Q: The target is a DUF4160 domain-containing protein from Flavobacteriia: MPKIAIYKFLTFFIFAYDALNEPPHLHIVKEKGNRQRSAKIWLETFKVAEKGTLNEKELNQAISLIKKNQIILIDSFNKVKNGQKITTIKLK

The starting antibody Fv, numbered sequentially along each chain: VH: EVQLLESGGGLEQPGGSLRLSCVVSGFTYDNGVMNWVRQAPGKGLEWVAIIDVDFGLKYHADSVKGRFTISRDDSKNTLFLQMNNLRAEDTAVYYCTTGDSSYGFPNFDFWGQGTLVTVSS VL: DIVMTQSPLSLPVSPGEPASISCRSTQSAKRGDNNFLDWYLQKPGQSPQLLIYLASNRFSGVPDRFSGSGSGTYFTLKISRVEAEDFGVYYCVQGSQVPPTFGQGTKLEIK

The predicted pose of the binder on its target:
Amino acid sequence: MPKIAIYKFLTFFIFAYDALNEPPHLHIVKEKGNRQRSAKIWLETFKVAEKGTLNEKELNQAISLIKKNQIILIDSFNKVKNGQKITTIKLK
Amino acid sequence: EVQLLESGGGLEQPGGSLRLSCVVSGFTYDNGVMNWVRQAPGKGLEWVAIIDVDFGLKYHADSVKGRFTISRDDSKNTLFLQMNNLRAEDTAVYYCTTGDSSYGFPNFDFWGQGTLVTVSS
Amino acid sequence: DIVMTQSPLSLPVSPGEPASISCRSTQSAKRGDNNFLDWYLQKPGQSPQLLIYLASNRFSGVPDRFSGSGSGTYFTLKISRVEAEDFGVYYCVQGSQVPPTFGQGTKLEIK
Repeated sequence: MPKIAIYKFLTFFIFAYDALNEPPHLHIVKEKGNRQRSAKIWLETFKVAEKGTLNEKELNQAISLIKKNQIILIDSFNKVKNGQKITTIKLK
Repeated sequence: EVQLLESGGGLEQPGGSLRLSCVVSGFTYDNGVMNWVRQAPGKGLEWVAIIDVDFGLKYHADSVKGRFTISRDDSKNTLFLQMNNLRAEDTAVYYCTTGDSSYGFPNFDFWGQGTLVTVSS
Repeated sequence: DIVMTQSPLSLPVSPGEPASISCRSTQSAKRGDNNFLDWYLQKPGQSPQLLIYLASNRFSGVPDRFSGSGSGTYFTLKISRVEAEDFGVYYCVQGSQVPPTFGQGTKLEIK
């Protein structure tokens, strides 16, 4: 479950168990812990597939970050999909 | 050095419960995962469950789904397997494992010594 | 589930001889450019230990007499010269799909 990117309290990662035949997407959690349910957002359309434990403000912030960094996030998704090791990106 | 030490195995009757523990030390992966893998006596290996170290996201094998629950106590570096409604086919040595999921593939890099669970009438 | 089939199930060898073990999957273990196929050794009375990951990469501390190869649905583990500490049961495992599934094991035993 590699971490793709971090921004403050948000962590963006890929859940490889469901990713192999789907369009580019990311899972997002706020803060670390074992009671999280991830949000799921499509990288190409910015649509929210699942809200998880994120509220609307946090979802909108995640969407804004995804829009701003779309190209590198899709590249990272494709690397993981292709079984390549990645380094976590600190978003700005 | 990564060290894993399982405990909590024993003899139970069908329908009974057990809780396995695994104390982990020296494990420092950024994308770490922990697993339970079991081996019935004289048989091969079967994956049971996985938990993500950072986020606590869990996944269970269909054979144990609804009966077993993997969990962690981050403050004690301890992995757990709560085993409910035990069946004879759950009889096995249970190993805890850790690995690096940087490739998006859970690896079983390091293994404990195992703890035996026996379920019989 | 992906079924992993190993051959042979028992392989008698003398120390110093080469050994070759095969593993076949009912579906491809390839995801992108990588084959998610690992090899493990379980020595008598011990827990399994990782030998080869992603079909061909030796894990830390594994001697270079061990090599893995193959792609897709067919994989091979080779030992160029078997040593006394190499005897035990070898397992392949696929991780391209959930659940990860193990082969039934190949027992490498002294001839």

A: Every structure and outcome here is a computed prediction, not an experimental measurement.

Q: Does H:Y59W, in heavy-chain CDR-H2, weaken or strengthen predicted binding to the starting design's target?

A: It does neither. H:Tyr59 rests against target Tyr17, whereas the larger tryptophan meets Met1 and Phe15. H:Phe55 loses target Phe13, and H:Asp54 loses a backbone hydrogen bond to Gly33. Gains and losses seem to cancel, so the starting design remains the reference, the best so far.

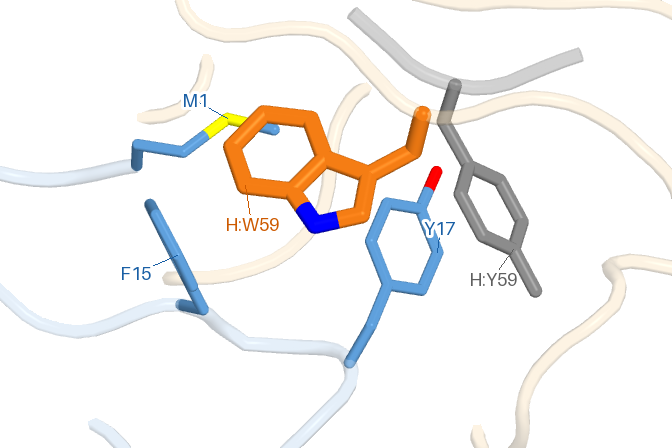
H:Y59W with target Met1, Phe15 and Tyr17; the old side chain is gray, the new one orange and the target's residues blue. Throughout, dashed lines are the polar contacts of just the one model drawn; the text counts only contacts that most of the models share.

Q: Characterise the predicted outcome of the light-chain pair L:R31E and L:S96A.

A: Severely impaired binding. In the reference, L:Arg31 of CDR-L1 leans on target Leu20, which L:Ser96 of CDR-L3 only grazes. The variant cannot be placed reliably. Reversing the charge is the more drastic change, but neither mutation can be blamed alone.

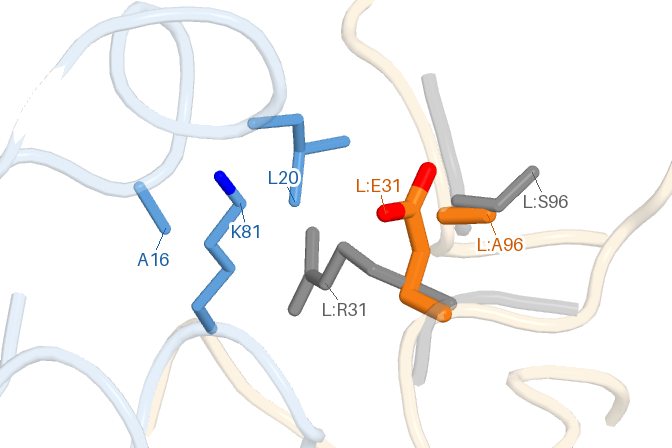
L:R31E and L:S96A laid onto the earlier pose, with target Ala16, Leu20 and Lys81.

Q: Give a verdict on H:N31Q in CDR-H1: tighter, looser or the same?

A: About the same, as modelled. H:Asn31 touches target Pro2 and hydrogen-bonds to the Lys3 backbone. The longer glutamine keeps only Pro2. H:Tyr59 gains target Met1, while framework H:Arg72 loses its hydrogen bond to Asn34. The lost bonds appear dispensable or compensated.

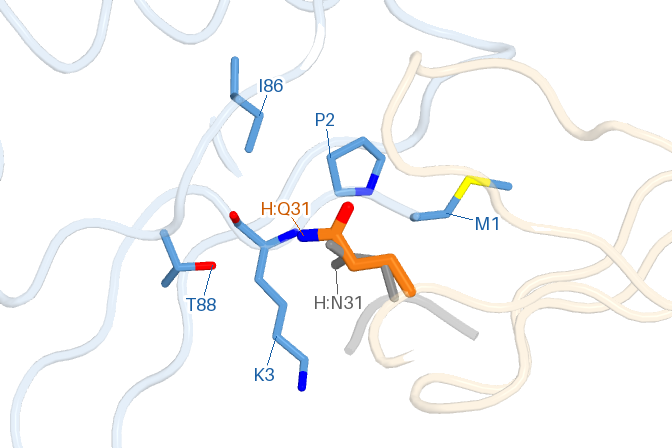
H:N31Q with target Met1, Pro2, Lys3, Ile86 and Thr88.

Q: Is H:P106D, in CDR-H3, bad news for binding?

A: No, the prediction is neutral. H:Pro106 sits against target Tyr17, while aspartate makes no lasting contact. Proline's contribution is probably modest.

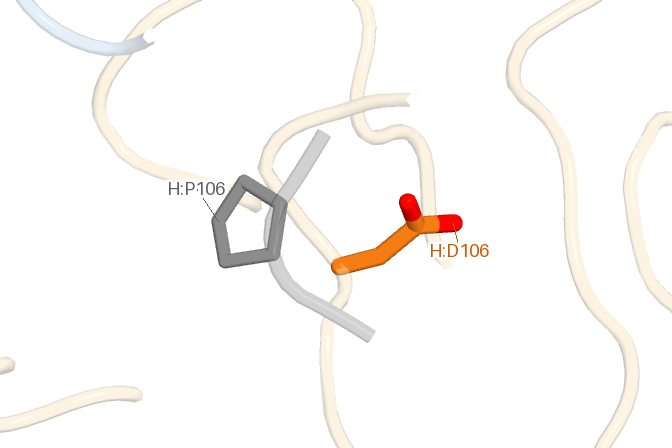
H:P106D, with the old binder laid onto the new pose and no target residue close enough to draw.

Q: Does H:S101G, also in CDR-H3, weaken or strengthen the association?

A: Neither, in the prediction. H:Ser101 hydrogen-bonds to the backbone of target Met1. Glycine has no hydroxyl and merely brushes Met1 and Ala16, so that bond seems to add little.

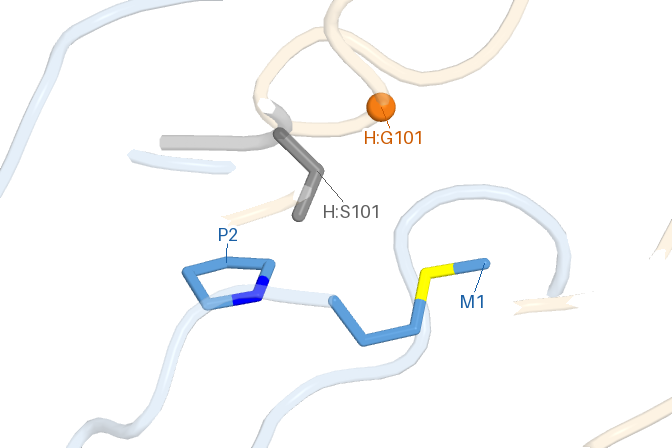
H:S101G with target Met1 and Pro2.

Q: What is the outcome of H:D54L in CDR-H2?

A: Impaired predicted binding. H:Asp54 forms salt bridges with target Lys3 and Lys32, and its backbone bonds to that of Gly33. With leucine, no dependable binding arrangement emerges. Leucine is similar in size but uncharged, which suggests these lysines need an acidic partner.

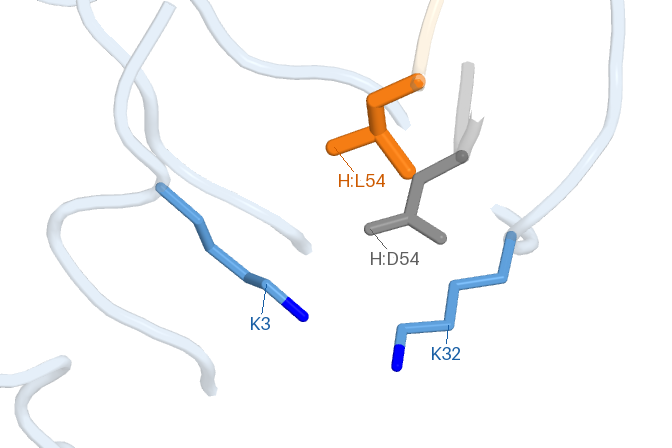
H:D54L with target Lys3 and Lys32.

Q: And L:G32L in CDR-L1: tighter, looser or the same?

A: Much the same, as computed. L:Gly32 hardly reaches target Asn82. Leucine lies against Asn78 and Asn82, but H:Ser102 loses target Lys85. A greasy side chain probably gains little from polar neighbours. The reference is still the starting design.

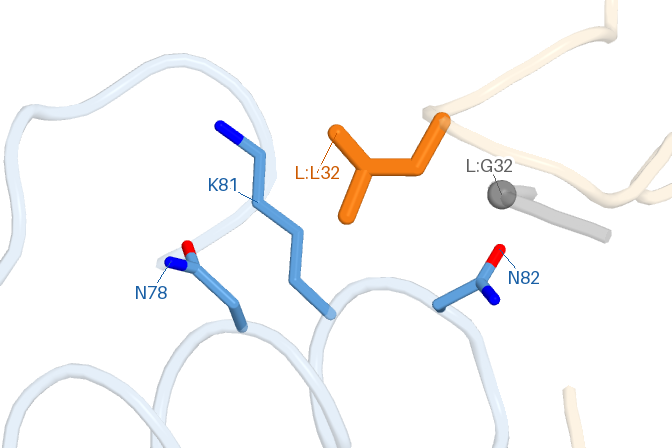
L:G32L with target Asn78, Lys81 and Asn82.

Q: Are H:F55L and H:L57I together, both in CDR-H2, bad news?

A: No, good news: predicted binding rises. H:Phe55 covers target Lys3 and the strand residues Thr11, Phe13 and Val29; leucine keeps all but Val29. H:Ile57 retains leucine's contact with target Phe13 and adds Met1, though the H:Asp54 backbone bond to Gly33 goes. These aliphatic side chains may fit the largely nonpolar patch better, but their shares cannot be separated. Both enter the reference.

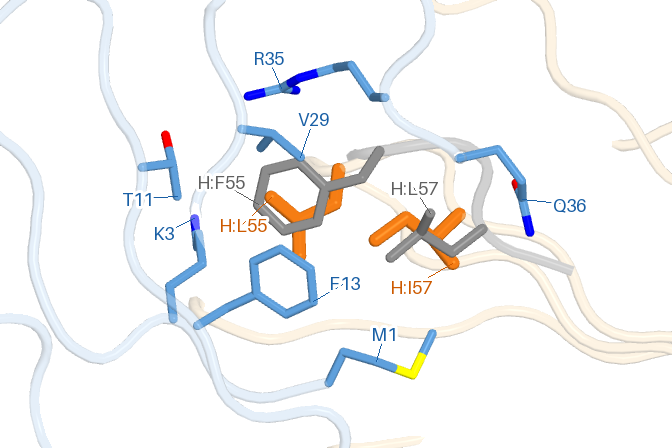
H:F55L and H:L57I with target Met1, Lys3, Thr11, Phe13, Val29, Arg35 and Gln36.

Q: Does H:P106I weaken or strengthen the association?

A: It strengthens it in the prediction. Isoleucine, like proline, rests on target Tyr17. H:Asn31 gains contact with target Lys3, and H:Tyr59 loses Phe15. Since aspartate was neutral, simply removing proline seems insufficient; a branched hydrophobic side chain may cover the tyrosine ring better. The mutation is kept.

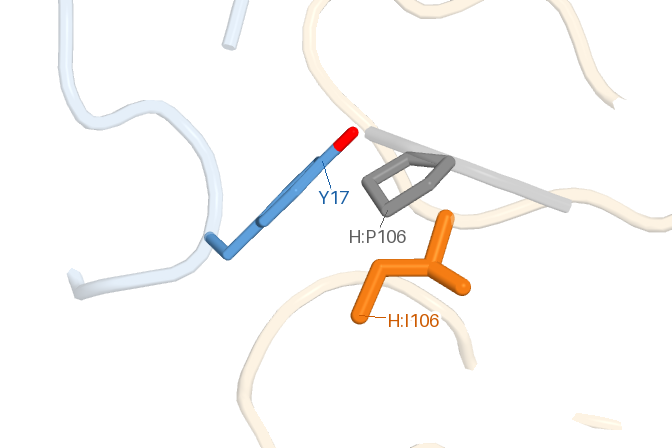
H:P106I with target Tyr17.

Q: Characterise L:N34K, in CDR-L1.

A: Impaired binding is predicted. In this reference, L:Asn34 only skims target Gly83 and Gln84. Lysine presses on Gly83, and the heavy chain gains contacts with target Gln36 and Phe15. However, H:Asp30 loses its hydrogen bond to target Lys3, and H:Asn31 loses Pro2 and Lys3. A loosened hold on the target's N-terminus may explain the decline.

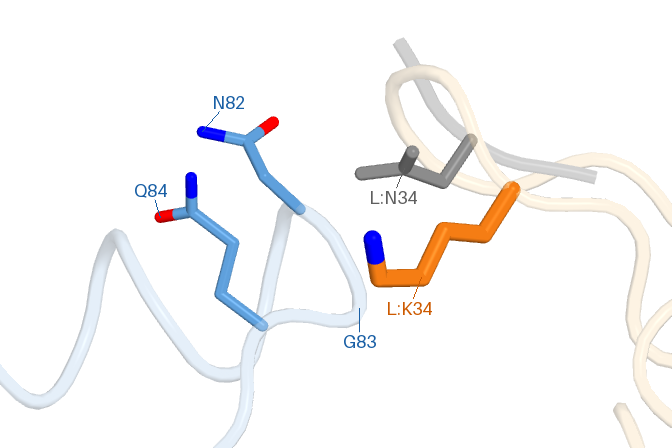
L:N34K with target Asn82, Gly83 and Gln84.

Q: Your verdict on H:V33L in CDR-H1?

A: About the same predicted binding. H:Val33 grazes target Met1, and leucine grazes Met1 and Tyr17. H:Asp52 gains a hydrogen bond to the Met1 backbone, and CDR-L1 picks up target Lys81 and Gly83. The extra contacts bring no clear benefit, so valine stays.

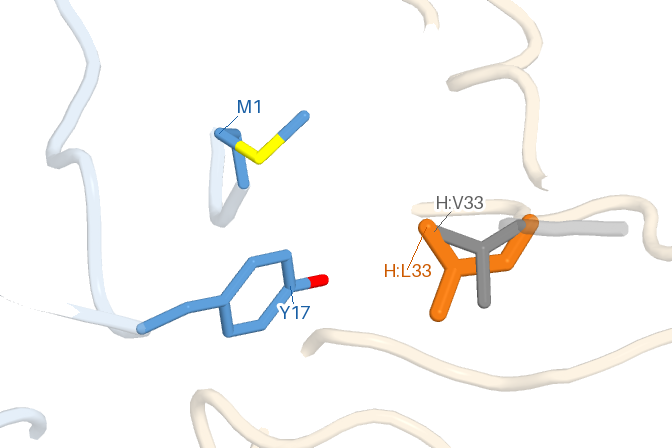
H:V33L with target Met1 and Tyr17.

Q: Is H:F105Y, in CDR-H3, bad news for binding?

A: No, predicted binding improves. Either ring makes only glancing contact with target Tyr17, but L:Arg31 gains a hydrogen bond to the backbone of target Val80. The added hydroxyl may act indirectly, as its own contacts do not explain the gain. H:Tyr105 joins the reference.

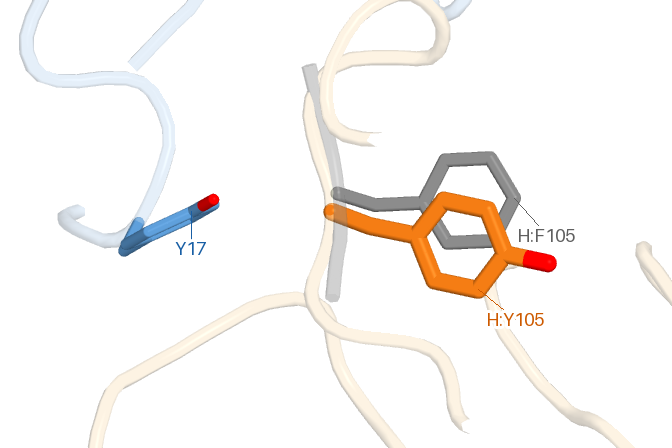
H:F105Y with target Tyr17.

Q: Do H:M34S in CDR-H1 and L:F36E in CDR-L1 together weaken or strengthen the association?

A: They strengthen it, as modelled. Neither methionine nor serine at H:34 holds the target. L:Phe36 lies against target Gly83, which glutamate scarcely reaches. CDR-L1 gives up hydrogen bonds to target Val80 and Asn82, while CDR-H2 gains some: H:Val53 with Lys32, and H:Leu55 with Gly33. H:Ile57 also meets target Asn34. The binder seems to settle toward CDR-H2, though this round cannot say which mutation is responsible. Both are carried forward.

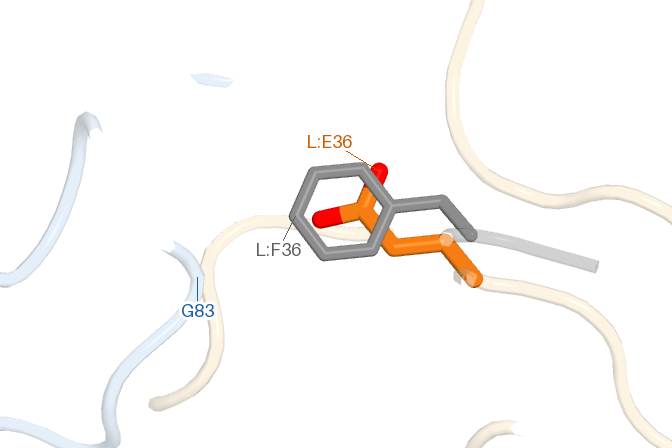
L:F36E with target Gly83.

Q: What is the outcome of H:I50R in CDR-H2 with H:S101Y in CDR-H3?

A: Greatly impaired predicted binding, with no trustworthy placement. In the reference, H:Ile50 rests on target Tyr17, and H:Ser101 touches Met1 and bonds to its backbone. Glycine was tolerated at H:101, so crowding or an ill-placed charge is likelier than the lost bond, but either mutation could be responsible.

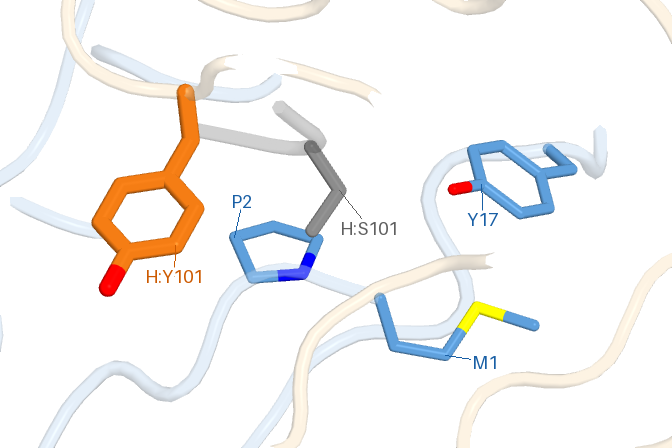
H:S101Y laid onto the earlier pose, with target Met1, Pro2 and Tyr17.

Q: Tighter, looser or the same for the reversion L:E36F?

A: Looser, by prediction. Phenylalanine restores the fuller contact with target Gly83, and CDR-L1 gains Leu20 and hydrogen bonds to Val80 and Asn82. But the CDR-H2 contacts with target Lys32, Gly33 and Asn34 disappear again. With H:Ser34 unchanged, this isolates a benefit of L:Glu36, perhaps because it lets CDR-H2 engage that loop. Glutamate stays.

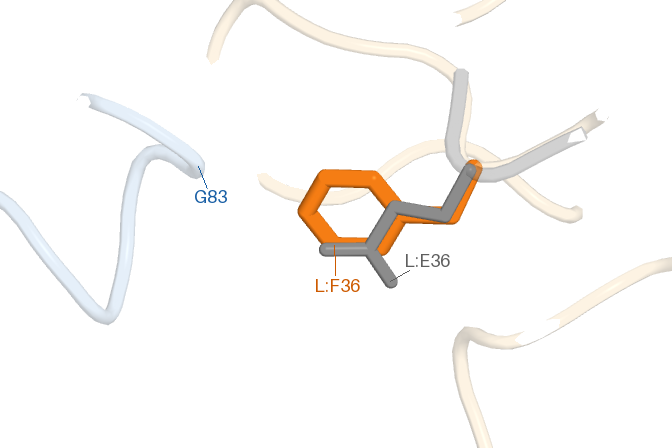
L:E36F with target Gly83.

Q: Is H:I57V with L:S96P bad news?

A: Yes, predicted binding suffers badly. H:Ile57 spans target Met1, Phe13, Phe15 and Asn34; the shorter valine keeps only Met1 and Phe15. Serine and proline at L:96 both just brush target Tyr17. Despite new contacts elsewhere, H:Ile50 leaves Tyr17, and hydrogen bonds from H:Asp52 to Met1 and H:Val53 to Lys32 vanish. Valine may underfill the patch, or proline may distort CDR-L3.

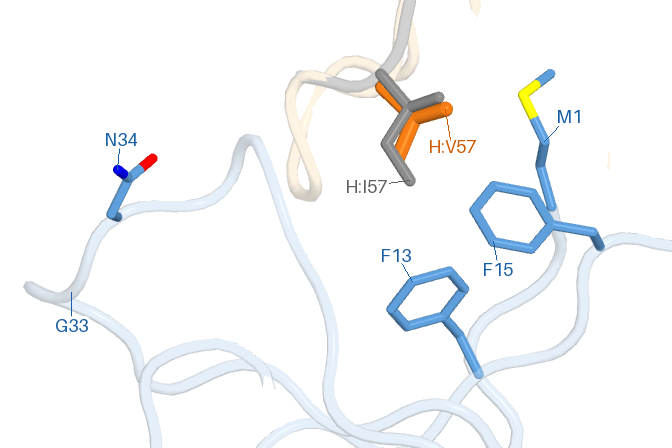
H:I57V with target Met1, Phe13, Phe15, Gly33 and Asn34.

Q: Does H:I57K with H:G104A, in CDR-H3, weaken or strengthen the association?

A: It weakens it greatly in the prediction, leaving the binder's position uncertain. Lysine brings charge to the mostly hydrophobic patch that H:Ile57 fills. H:Gly104 lightly touches target Ala16 and Tyr17, where alanine could crowd or restrict the binder's loop. The two effects cannot be told apart.

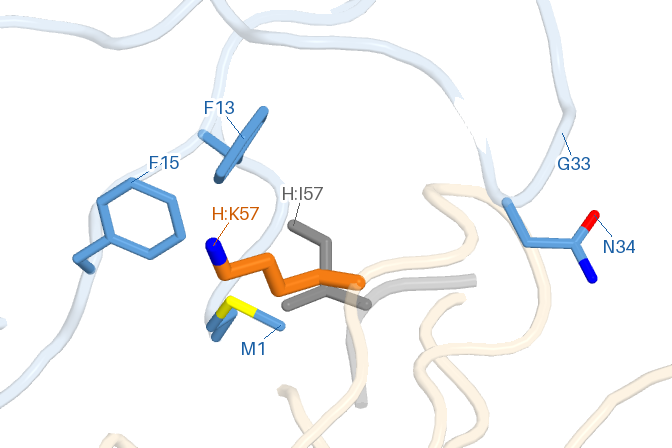
H:I57K with target Met1, Phe13, Phe15, Gly33 and Asn34.

Q: Which design comes out best overall?

A: The one carrying H:M34S, H:F55L, H:L57I, H:F105Y, H:P106I and L:F36E. It is predicted to bind far better than the start, with a confidently modelled interface: VH: EVQLLESGGGLEQPGGSLRLSCVVSGFTYDNGVSNWVRQAPGKGLEWVAIIDVDLGIKYHADSVKGRFTISRDDSKNTLFLQMNNLRAEDTAVYYCTTGDSSYGYINFDFWGQGTLVTVSS VL: DIVMTQSPLSLPVSPGEPASISCRSTQSAKRGDNNELDWYLQKPGQSPQLLIYLASNRFSGVPDRFSGSGSGTYFTLKISRVEAEDFGVYYCVQGSQVPPTFGQGTKLEIK

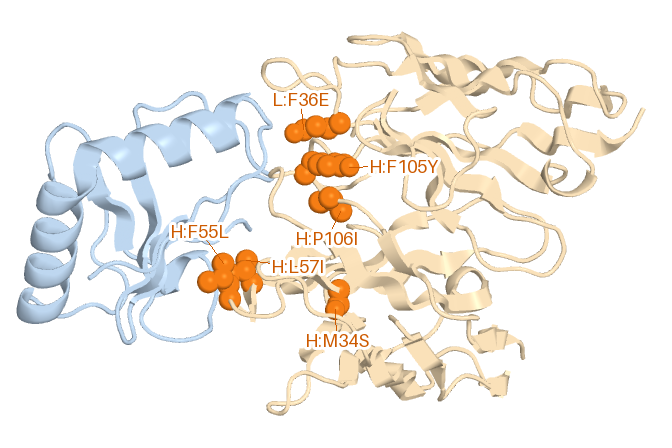
The whole final complex, with the target pale blue, the binder pale orange and side chains that differ from the start as orange spheres.

Q: What does this target want from a binder?

A: The predictions favor hydrophobic cover for target Met1, Thr11, Phe13 and Phe15, supplied by H:Leu55 and H:Ile57. They also favor nonpolar side chains around target Tyr17, notably H:Ile106, alongside H:Ile50, H:Tyr59 and L:Val98.

Target Lys3 suits acidic partners: H:Asp30 and H:Asp54 both form salt bridges with it, while H:Asn31 and H:Asp52 hydrogen-bond to the N-terminal backbone. The CDR-H2 backbone holds target Lys32 and Gly33, an arrangement favored by glutamate over phenylalanine at L:36. L:Arg31 and L:Asn34 hold the stretch from target Lys81 to Gly83, and H:Ser102 and H:Tyr103 meet Lys85. Tyrosine is preferred at H:105, for unclear reasons.

The predictions argue against leucine at H:54 and lysine at L:34. On evidence from paired mutations only, they also discourage an acid at L:31, a shorter or charged residue at H:57, bulk at H:50 and H:101, proline at L:96 and alanine at H:104. Added contacts alone are a poor guide, especially when they cost the hold on the target's N-terminus or its Lys32 to Asn34 loop.